Minibinder recognition of a bacterial acyltransferase: a residue-by-residue case study

The target was a bacterial acyltransferase, possibly one domain of a longer protein.

Target sequence: MKLRGHLDGLAVASDFRCDGDCWLGIYREGGKISIETGVRASGPLIVTSVSSVEIGRDSLFGPNVMITDHYHGDSRREEVYETPPSDRTLHSPGPITIGAQVQLGANTCVLSPAVVGTSVIVGANSVVKGHLSARHVYVGSPARKVISKQRPTSQ

The template at the outset was a 90-residue minibinder.

Starting binder sequence: SWVSRKFRRIRRRVRTFEFLLNNADEDNYEDLITAIENQLRFLKRVYRQYIRLGGRSGPDPDEEFRSLYRQLQRILRRFKRLARRHRRRR

Predicted starting complex, target first:
């Protein structure tokens, strides 16, 4: 696996497994990547941070997953458009928190800010941003909750 | 205690370095050597402060310091060997 930038912010459980290429980059002092116990990825996996990316225990990632908490410049500021993207300072709109037992399908991109609840399932080729409620299925670009059968209200 | 909390954080980093011994790309060996050396300096600083403040009883901070220090030094020696082997291959 390839590591880039501020390695002091890296915390990876000893049982983390990626079966393909893995890139972990922290591009600002104080930035963090945390990968908890039981996380597995098919690979390739790209995780990049200037703020915070947390990956909860026992989560499973398909191939070609990308998780990034930043952009080149803050697009809400008018002056950002006065320079080429490569000259812009990195900006994070907020952290990414991926809960426990999350399943990310192949080619999923997780953008900041994001909170992916426990046991969320994300379909392949999805773009994730914002809050994904626990124990639901999300698909699409942007990812939207799949409306499914209602939970039983009785035993 | 404050010293136990700092040692827990250092232990988490020790586990990360152990993982990286088997998983990091050789291009990272020199940066990892630097990171481990910084961690050893921090560990010694924390322990020195604990002693200066009177060294309180409880779960044995002296034994935990010695254990973390030995683990970090072992990992550091392994990364230094890996870095030397990589340089010889050019």
């Amino acid at each position: 696996m390839k590591l880039r930038g501020h390695l002091d912010g890296l915390a990876v459980a000893s049982d983390f497994r990626c079966d393909g290429d893995c890139w972990l980059g922290i591009y600002r002092e104080g930035g963090k990547i945390s990968i908890e116990t039981g996380v597995r990825a098919s690979g390739p996996l790209i995780v990049t941070s200037v703020s915070s990316v947390e990956i909860g225990r026992d989560s499973l990632f398909g191939p070609n997953v990308m998780i990034t908490d930043h952009y080149h410049g803050d697009s809400r500021r008018e002056e950002v458009y006065e320079t080429p993207p490569s000259d812009r300072t990195l900006h994070s709109p907020g952290p990414i928190t991926i809960g426990a037992q999350v399943q990310l399908g192949a080619n999923t991109c997780v953008l900041s800010p994001a909170v992916v609840g426990t046991s969320v399932i994300v379909g392949a080729n999805s773009v994730v941003k914002g809050h994904l409620s626990a124990r639901h299925v999300y698909v699409g670009s942007p990812a939207r909750k799949v409306i499914s059968k209602q939970r039983p209200t009785s035993q | 205690s404050w010293v136990s909390r700092k040692f827990r954080r250092i232990r988490r980093r020790v586990r990360t370095f152990e993982f990286l011994l088997n998983n990091a790309d050789e291009d990272n060996y020199e940066d990892l050597i630097t990171a481990i050396e910084n961690q050893l300096r921090f560990l010694k600083r924390v322990y020195r402060q604990y002693i200066r403040l009177g060294g309180r009883s409880g779960p044995d901070p002296d034994e935990e310091f010695r254990s973390l220090y030995r683990q970090l030094q072992r990992i550091l020696r392994r990364f230094k060997r890996l870095a030397r082997r990589h340089r010889r291959r050019r």

The starting design laid two helices and the loop between them against the first part of the target chain, from Met1 to Phe16, with a further contact region around Ser34 and Glu36. From helix 1, the binder's Arg12 met target residues Ala11, Ser34 and Glu36, Thr16 met Leu10 and Val12, Phe19 met Met1, Val12, Ser14 and Phe16, and Leu20 met Leu3. Near the turn, the backbones of binder residues Asn23 and Asp25 hydrogen-bonded with that of the target's Met1, and Asp25 also lay against Lys2. From helix 2, Asn28 and Leu32 reached Leu3, and Leu32 also touched Leu7. Structures and outcomes alike were computed; nothing described here has been tested by experiment.

1. On this prediction, p.Asn28Leu would make binding much weaker. Asn28, at the start of helix 2, had packed against the target's Leu3 and hydrogen-bonded through its side chain to that residue's backbone. The mutant was not placed reliably, so its new contacts cannot be described. A likely reason is that leucine, being apolar, cannot replace the hydrogen bond. The template was kept.

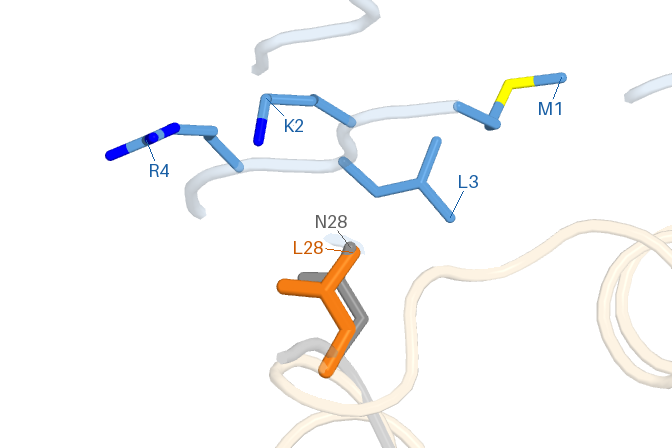
Close-up of p.Asn28Leu with target residues Met1, Lys2, Leu3 and Arg4; the old side chain is gray, the new one orange and the target blue. Throughout, dashed lines are the polar contacts of just the one model drawn; the text follows the consensus of the predictions, so the two can differ.

2. For p.Asn28Lys, the predicted consequence for complex formation with the target was a large loss. The same contacts with Leu3 were at stake, and again the model gave no dependable arrangement to replace them. Lysine is polar, but it is long and positively charged, which may suit poorly a site flanked by the target's Lys2 and Arg4. The template did not change.

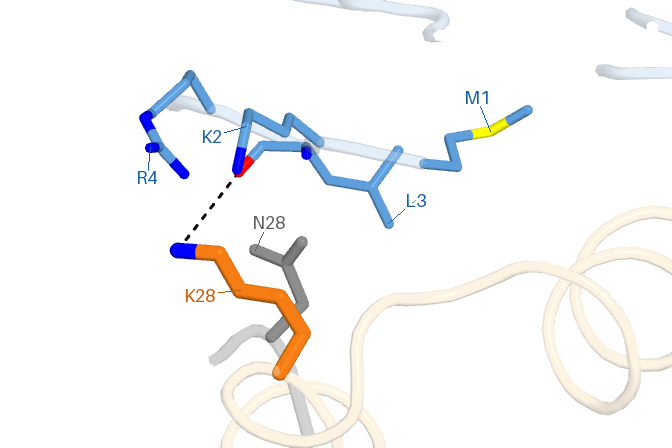
Close-up of p.Asn28Lys with target residues Met1, Lys2, Leu3 and Arg4.

3. In the p.Thr16Ile variant, predicted recognition of the target was far poorer. Thr16, midway along helix 1, had packed on Leu10 and hydrogen-bonded through its side chain to the backbone of Val12. Isoleucine is similar in bulk but has no hydroxyl group, so loss of that hydrogen bond probably mattered. The mutant's own pose was too uncertain to read, and the template stood.

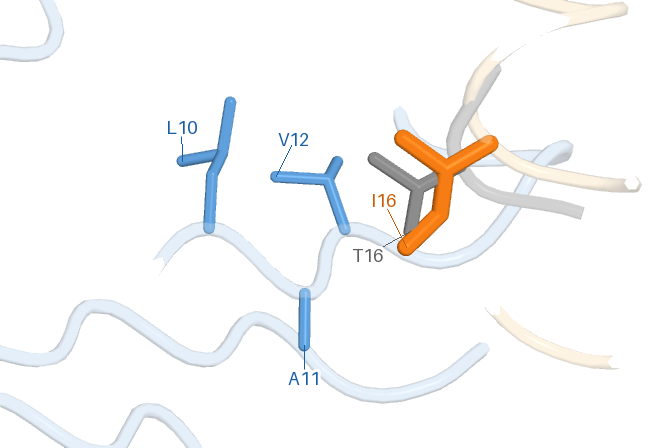
Close-up of p.Thr16Ile with target residues Leu10, Ala11 and Val12.

4. Were the binder to take on p.Arg12Ile, the expected result would be essentially no change in binding. Arg12, one helical turn before Thr16, had formed a salt bridge with the target's Glu36, a hydrogen bond to Ser34 and a packing contact with Ala11. Isoleucine kept only a slight contact with Ala11, while Thr16 newly packed on Val12. The polar contacts of Arg12 perhaps added little net benefit. The mutant was not carried forward.

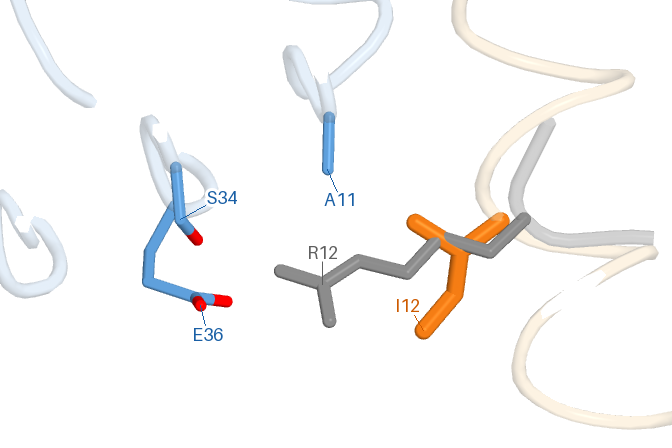
Close-up of p.Arg12Ile with target residues Ala11, Ser34 and Glu36.

5. The modeled complex suggests that p.Asn23Val, versus the template, tightens binding to the target. Residue 23 lies at the end of helix 1, where its backbone hydrogen-bonded with that of Met1. That bond survived the change, and the valine side chain also packed on Met1, a plausible gain of apolar contact. Elsewhere, Thr16 gained contact with Val12 and Ala35 with Leu7, while Arg12 no longer packed on Ala11. This mutant became the template.

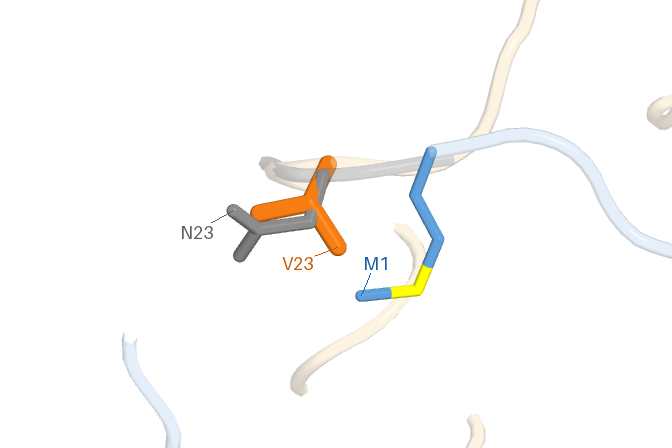
Close-up of p.Asn23Val with target residue Met1.

6. On this prediction, p.Arg13Asn together with p.Leu32Phe would make binding much weaker. Arg13, on helix 1, had hydrogen-bonded through its side chain to the backbone of Asp8; Leu32, on helix 2, had packed on Leu3 and Leu7. Neither new side chain could be located with confidence. Phenylalanine may have been too bulky for the space leucine had filled, but the pair does not show which change did the harm. The Val23 template remained.

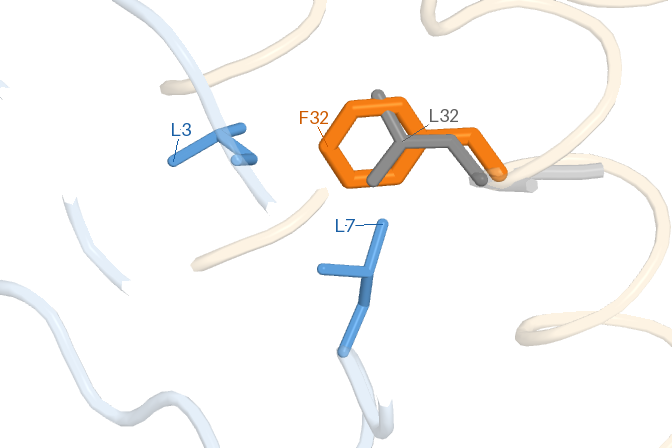
Close-up of p.Leu32Phe with target residues Leu3 and Leu7.

7. For p.Leu20Phe, the predicted consequence for complex formation with the target was a gain. Leu20, on the target-facing side of helix 1, had packed on Leu3 alone. Phenylalanine reached Met1, Leu3, Leu10 and Val12, and the side chain of Asp25 gained a hydrogen bond to the backbone of Met1. The larger aromatic side chain probably covered more of this apolar surface. The template now carried Phe20 as well as Val23.

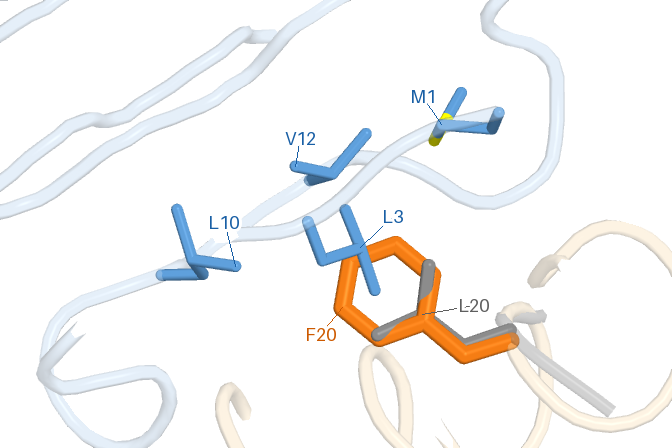
Close-up of p.Leu20Phe with target residues Met1, Leu3, Leu10 and Val12.

8. In the p.Asn28Lys variant, now built on the new template, predicted recognition of the target was far poorer. Asn28 had still been packing on Leu3 and hydrogen-bonding to its backbone, and lysine once more left no trustworthy pose. The improved surroundings did not rescue the change, which fits the earlier inference that a long, positive side chain is unwelcome beside Lys2 and Arg4. The template stayed in place.

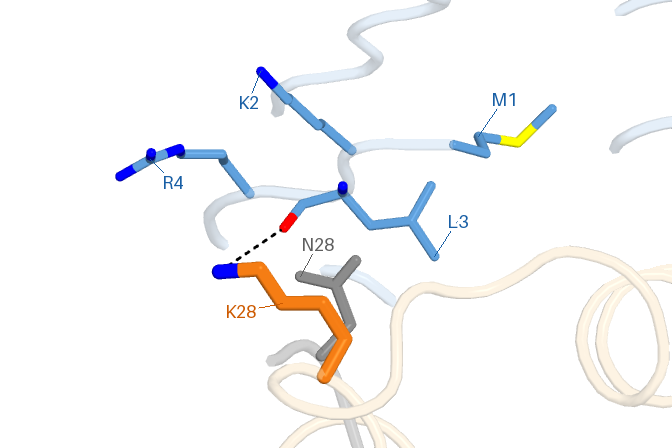
Close-up of p.Asn28Lys on the later template, with target residues Met1, Lys2, Leu3 and Arg4.

9. Were the binder to take on p.Arg12Glu and p.Thr16Asp, the expected result would be a severe loss of binding. Arg12 had been paired with Glu36, and Thr16 had packed on Leu10, Ala11 and Val12 while hydrogen-bonding to the backbone of Val12. The model did not settle on a position for either replacement. Glutamate would set like charge against Glu36, a possible cause, although the separate effect of each change is unknown. The template was retained.

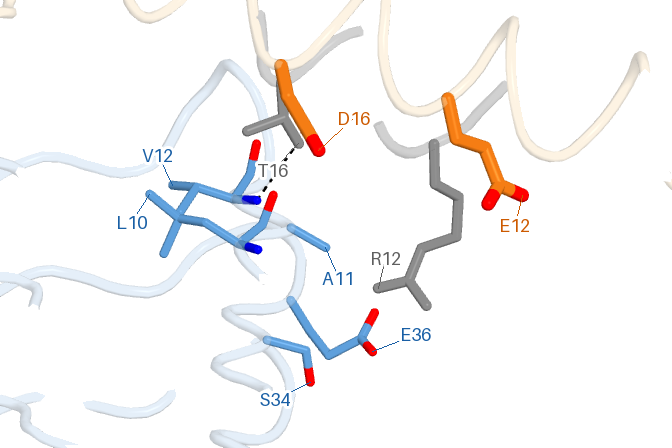
Close-up of p.Arg12Glu and p.Thr16Asp with target residues Leu10, Ala11, Val12, Ser34 and Glu36.

10. The modeled complex suggests that p.Phe19Leu, versus the template, loosens binding to the target. Phe19, on helix 1, had packed on Val12 and Ser14, and leucine still touched both. The side chain of Asp25, however, lost its hydrogen bond to the backbone of Met1. The smaller, non-aromatic side chain may have filled the site less well. The template kept Phe19.

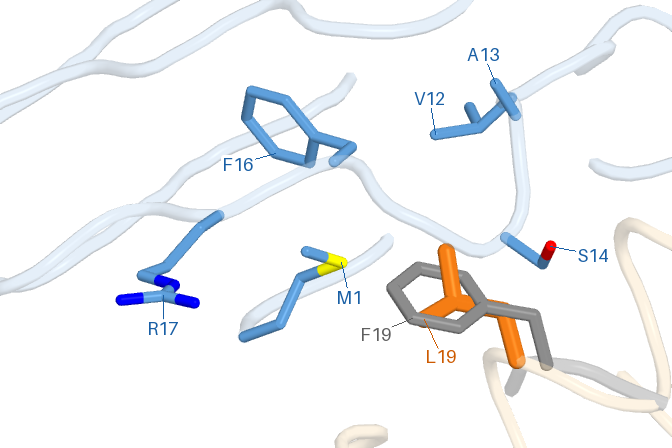
Close-up of p.Phe19Leu with target residues Met1, Val12, Ala13, Ser14, Phe16 and Arg17.

11. On this prediction, p.Phe17Leu with p.Phe20Leu would make binding much weaker. Phe17 had made only light contact with Leu7 and Asp8, and leucine made no lasting one. At position 20, leucine packed on Leu3 alone, giving up Met1, Leu10 and Val12, and Ala35 lost its contact with Leu7. The reduced apolar coverage offers a reasonable explanation, but the share due to each change cannot be separated. Both phenylalanines stayed in the template.

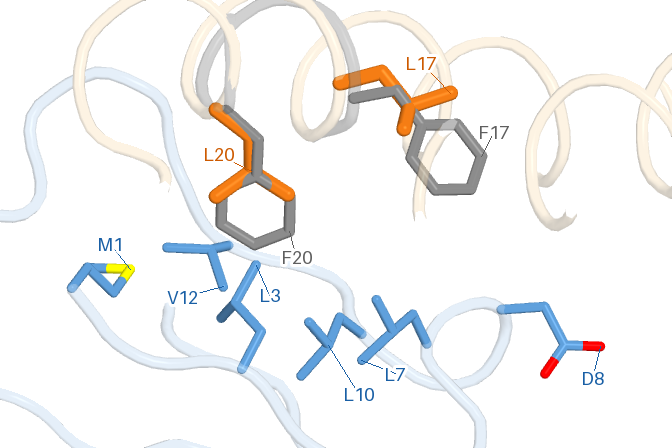
Close-up of p.Phe17Leu and p.Phe20Leu with target residues Met1, Leu3, Leu7, Asp8, Leu10 and Val12.

12. For p.Thr16Lys combined with p.Leu32Ile, the predicted consequence for complex formation with the target was a large loss. Thr16 had packed on Leu10, Ala11 and Val12 and hydrogen-bonded to the backbone of Val12; Leu32 had packed on Leu3 and Leu7. No reliable contacts could be assigned to the mutant. A long, charged lysine probably suited the mainly apolar surroundings of position 16 poorly, though the isoleucine may also have contributed. The template was unaltered.

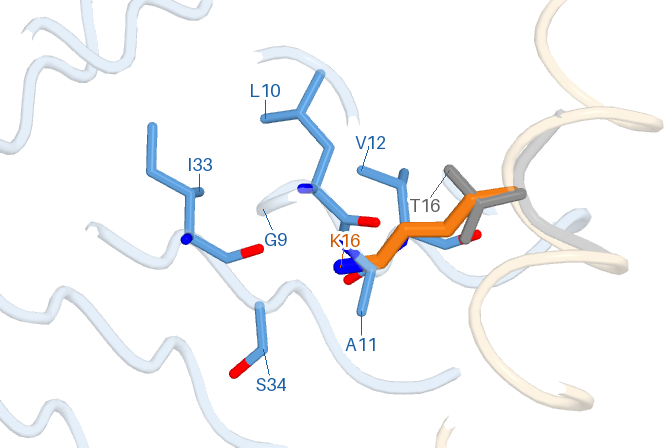
Close-up of p.Thr16Lys, laid onto the earlier design's pose, with target residues Gly9, Leu10, Ala11, Val12, Ile33 and Ser34.

13. In the variant carrying p.Leu32Phe and p.Ala35Ser, predicted recognition of the target was far poorer. Both residues lie on helix 2: Leu32 had packed on Leu3 and Leu7, and Ala35 on Leu7. Their replacements had no well-defined placement. Excess bulk at position 32 is again a possible cause, but serine's part remains unresolved. The template was not replaced.

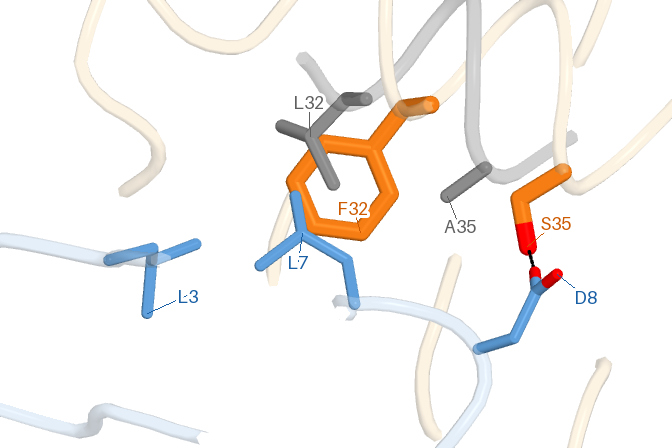
Close-up of p.Leu32Phe and p.Ala35Ser with target residues Leu3, Leu7 and Asp8.

14. Were the binder to take on p.Phe17Glu and p.Asp31Ala, the expected result would be a severe loss of binding. Phe17 had lightly touched Leu7 and Asp8, and Asp31, on helix 2, had brushed Leu7. The mutant's interface could not be resolved. Glutamate would place negative charge near Asp8, which may have been unfavorable; the contribution of the alanine is unknown. The template continued unchanged.

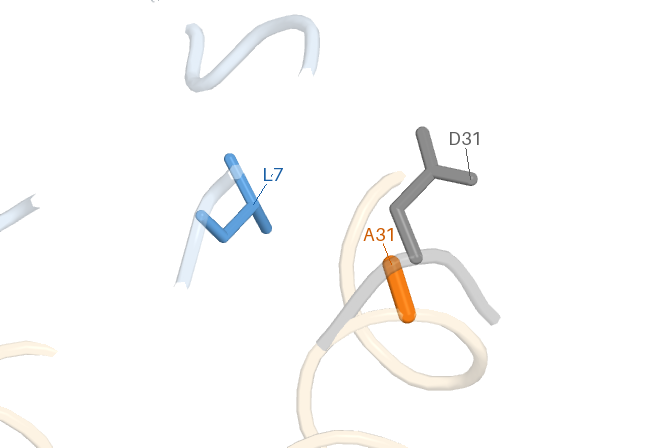
Close-up of p.Asp31Ala with target residue Leu7.

15. The modeled complex suggests that p.Asp25Met and p.Ala35His, versus the template, greatly loosen binding to the target. Asp25, in the loop, had hydrogen-bonded to the backbone of Met1 through both its own backbone and its side chain; Ala35 had packed on Leu7. The new contacts were too uncertain to interpret. Methionine cannot replace the carboxylate's hydrogen bond, a likely handicap, but histidine's effect was not isolated. Asp25 and Ala35 were kept.

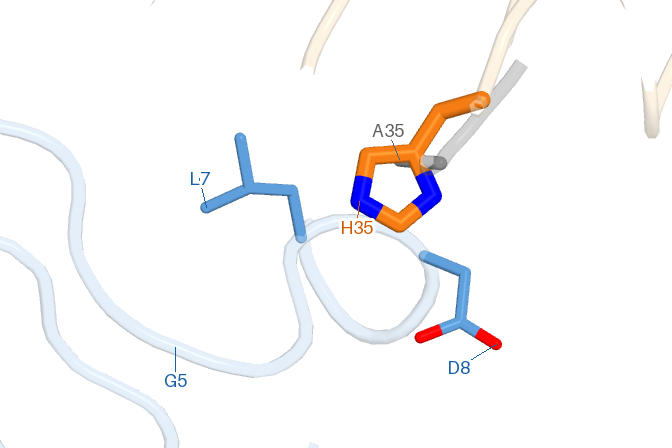
Close-up of p.Ala35His with target residues Gly5, Leu7 and Asp8.

16. On this prediction, p.Asn28Ser would make binding stronger. Serine kept the packing on Leu3 and the side-chain hydrogen bond to its backbone, and added a hydrogen bond to Arg4. Nearby, Asp25 packed on Lys2 and formed a salt bridge with Arg4, though its side chain gave up the hydrogen bond to the backbone of Met1. Asp31 gained one to the backbone of Gly5. A small, uncharged polar side chain appears to suit this site. Ser28 joined the template.

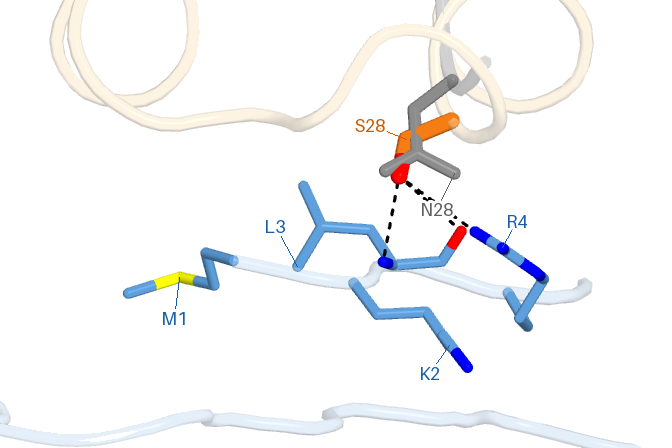
Close-up of p.Asn28Ser with target residues Met1, Lys2, Leu3 and Arg4.

17. For p.Arg9Phe, the predicted consequence for complex formation with the target was no appreciable difference. Arg9, early in helix 1, had made no lasting contact with the target, and phenylalanine only grazed Lys32. With so little contact before or after, a small effect is unsurprising. The template kept Arg9.

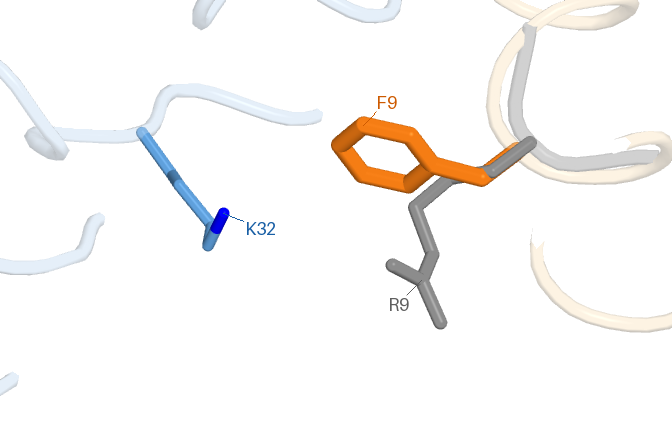
Close-up of p.Arg9Phe with target residue Lys32.

18. In the variant carrying p.Thr16Ser and p.Ala35Gly, predicted recognition of the target was better. Ser16 kept the side-chain hydrogen bond to the backbone of Val12 and the packing on Ala11, but no longer packed on Leu10 or Val12. Gly35 touched Leu7 and Asp8 more lightly than alanine had. Phe17 gained packing on Leu7 and Asn38 on Asp8, while Arg13 and Gln39 lost theirs on Asp8. These mixed exchanges do not clearly explain the gain, nor can it be assigned to either change. Both were carried forward.

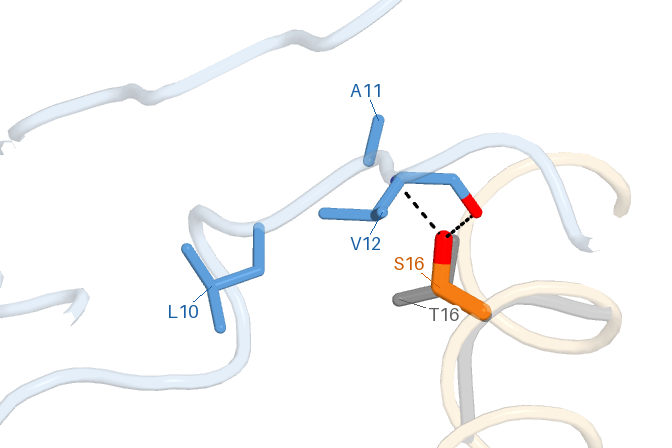
Close-up of p.Thr16Ser with target residues Leu10, Ala11 and Val12.

The last template was the best design overall, with a large predicted improvement over the starting binder. It combined p.Thr16Ser, p.Leu20Phe, p.Asn23Val, p.Asn28Ser and p.Ala35Gly.

Final binder sequence: SWVSRKFRRIRRRVRSFEFFLNVADEDSYEDLITGIENQLRFLKRVYRQYIRLGGRSGPDPDEEFRSLYRQLQRILRRFKRLARRHRRRR

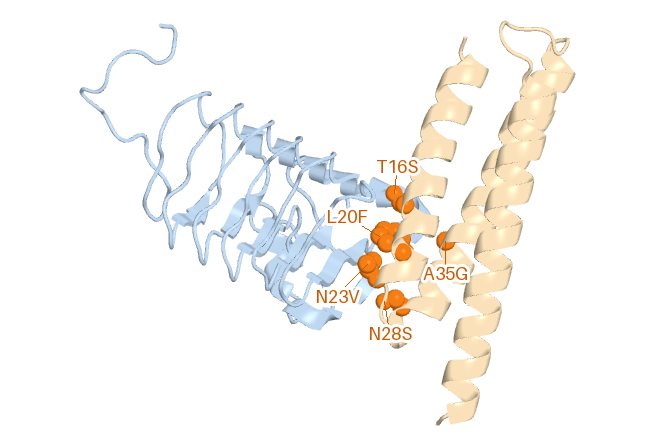
The whole final complex, with the target in pale blue, the binder in pale orange and the side chains that differ from the start as orange spheres.

What this target wants from a binder

The predictions favor a binder that covers the apolar residues near the start of the target chain while also satisfying its exposed backbone. On helix 1, positions 19 and 20 carried much of the apolar contact, and phenylalanine was favored at both: at 20 it spanned Met1, Leu3, Leu10 and Val12. Valine at 23 added packing on Met1. Position 16 appears to need a small side chain with a hydroxyl group, to reach the backbone of Val12; isoleucine was strongly disfavored, and aspartate and lysine failed in combinations.

At position 28, the predictions favor small, uncharged and polar: serine over asparagine, with leucine and lysine both to be avoided. Asp25 is worth keeping for its salt bridge with Arg4, and Leu32 for its packing on Leu3 and Leu7, although both were tested only alongside other changes. The same caution applies to keeping an apolar residue at 17 and to glycine at 35.

Positions 9 and 12 offered less leverage. Phenylalanine at 9 and isoleucine at 12 made little predicted difference, but glutamate at 12, facing Glu36, is best avoided, given the failure of the pair that contained it. Overall, the predictions favor close-fitting apolar groups over Met1, Leu3, Leu7, Leu10 and Val12, small polar groups where the backbone of Leu3 or Val12 must be met, and negative charge near Arg4 rather than near Asp8 or Glu36.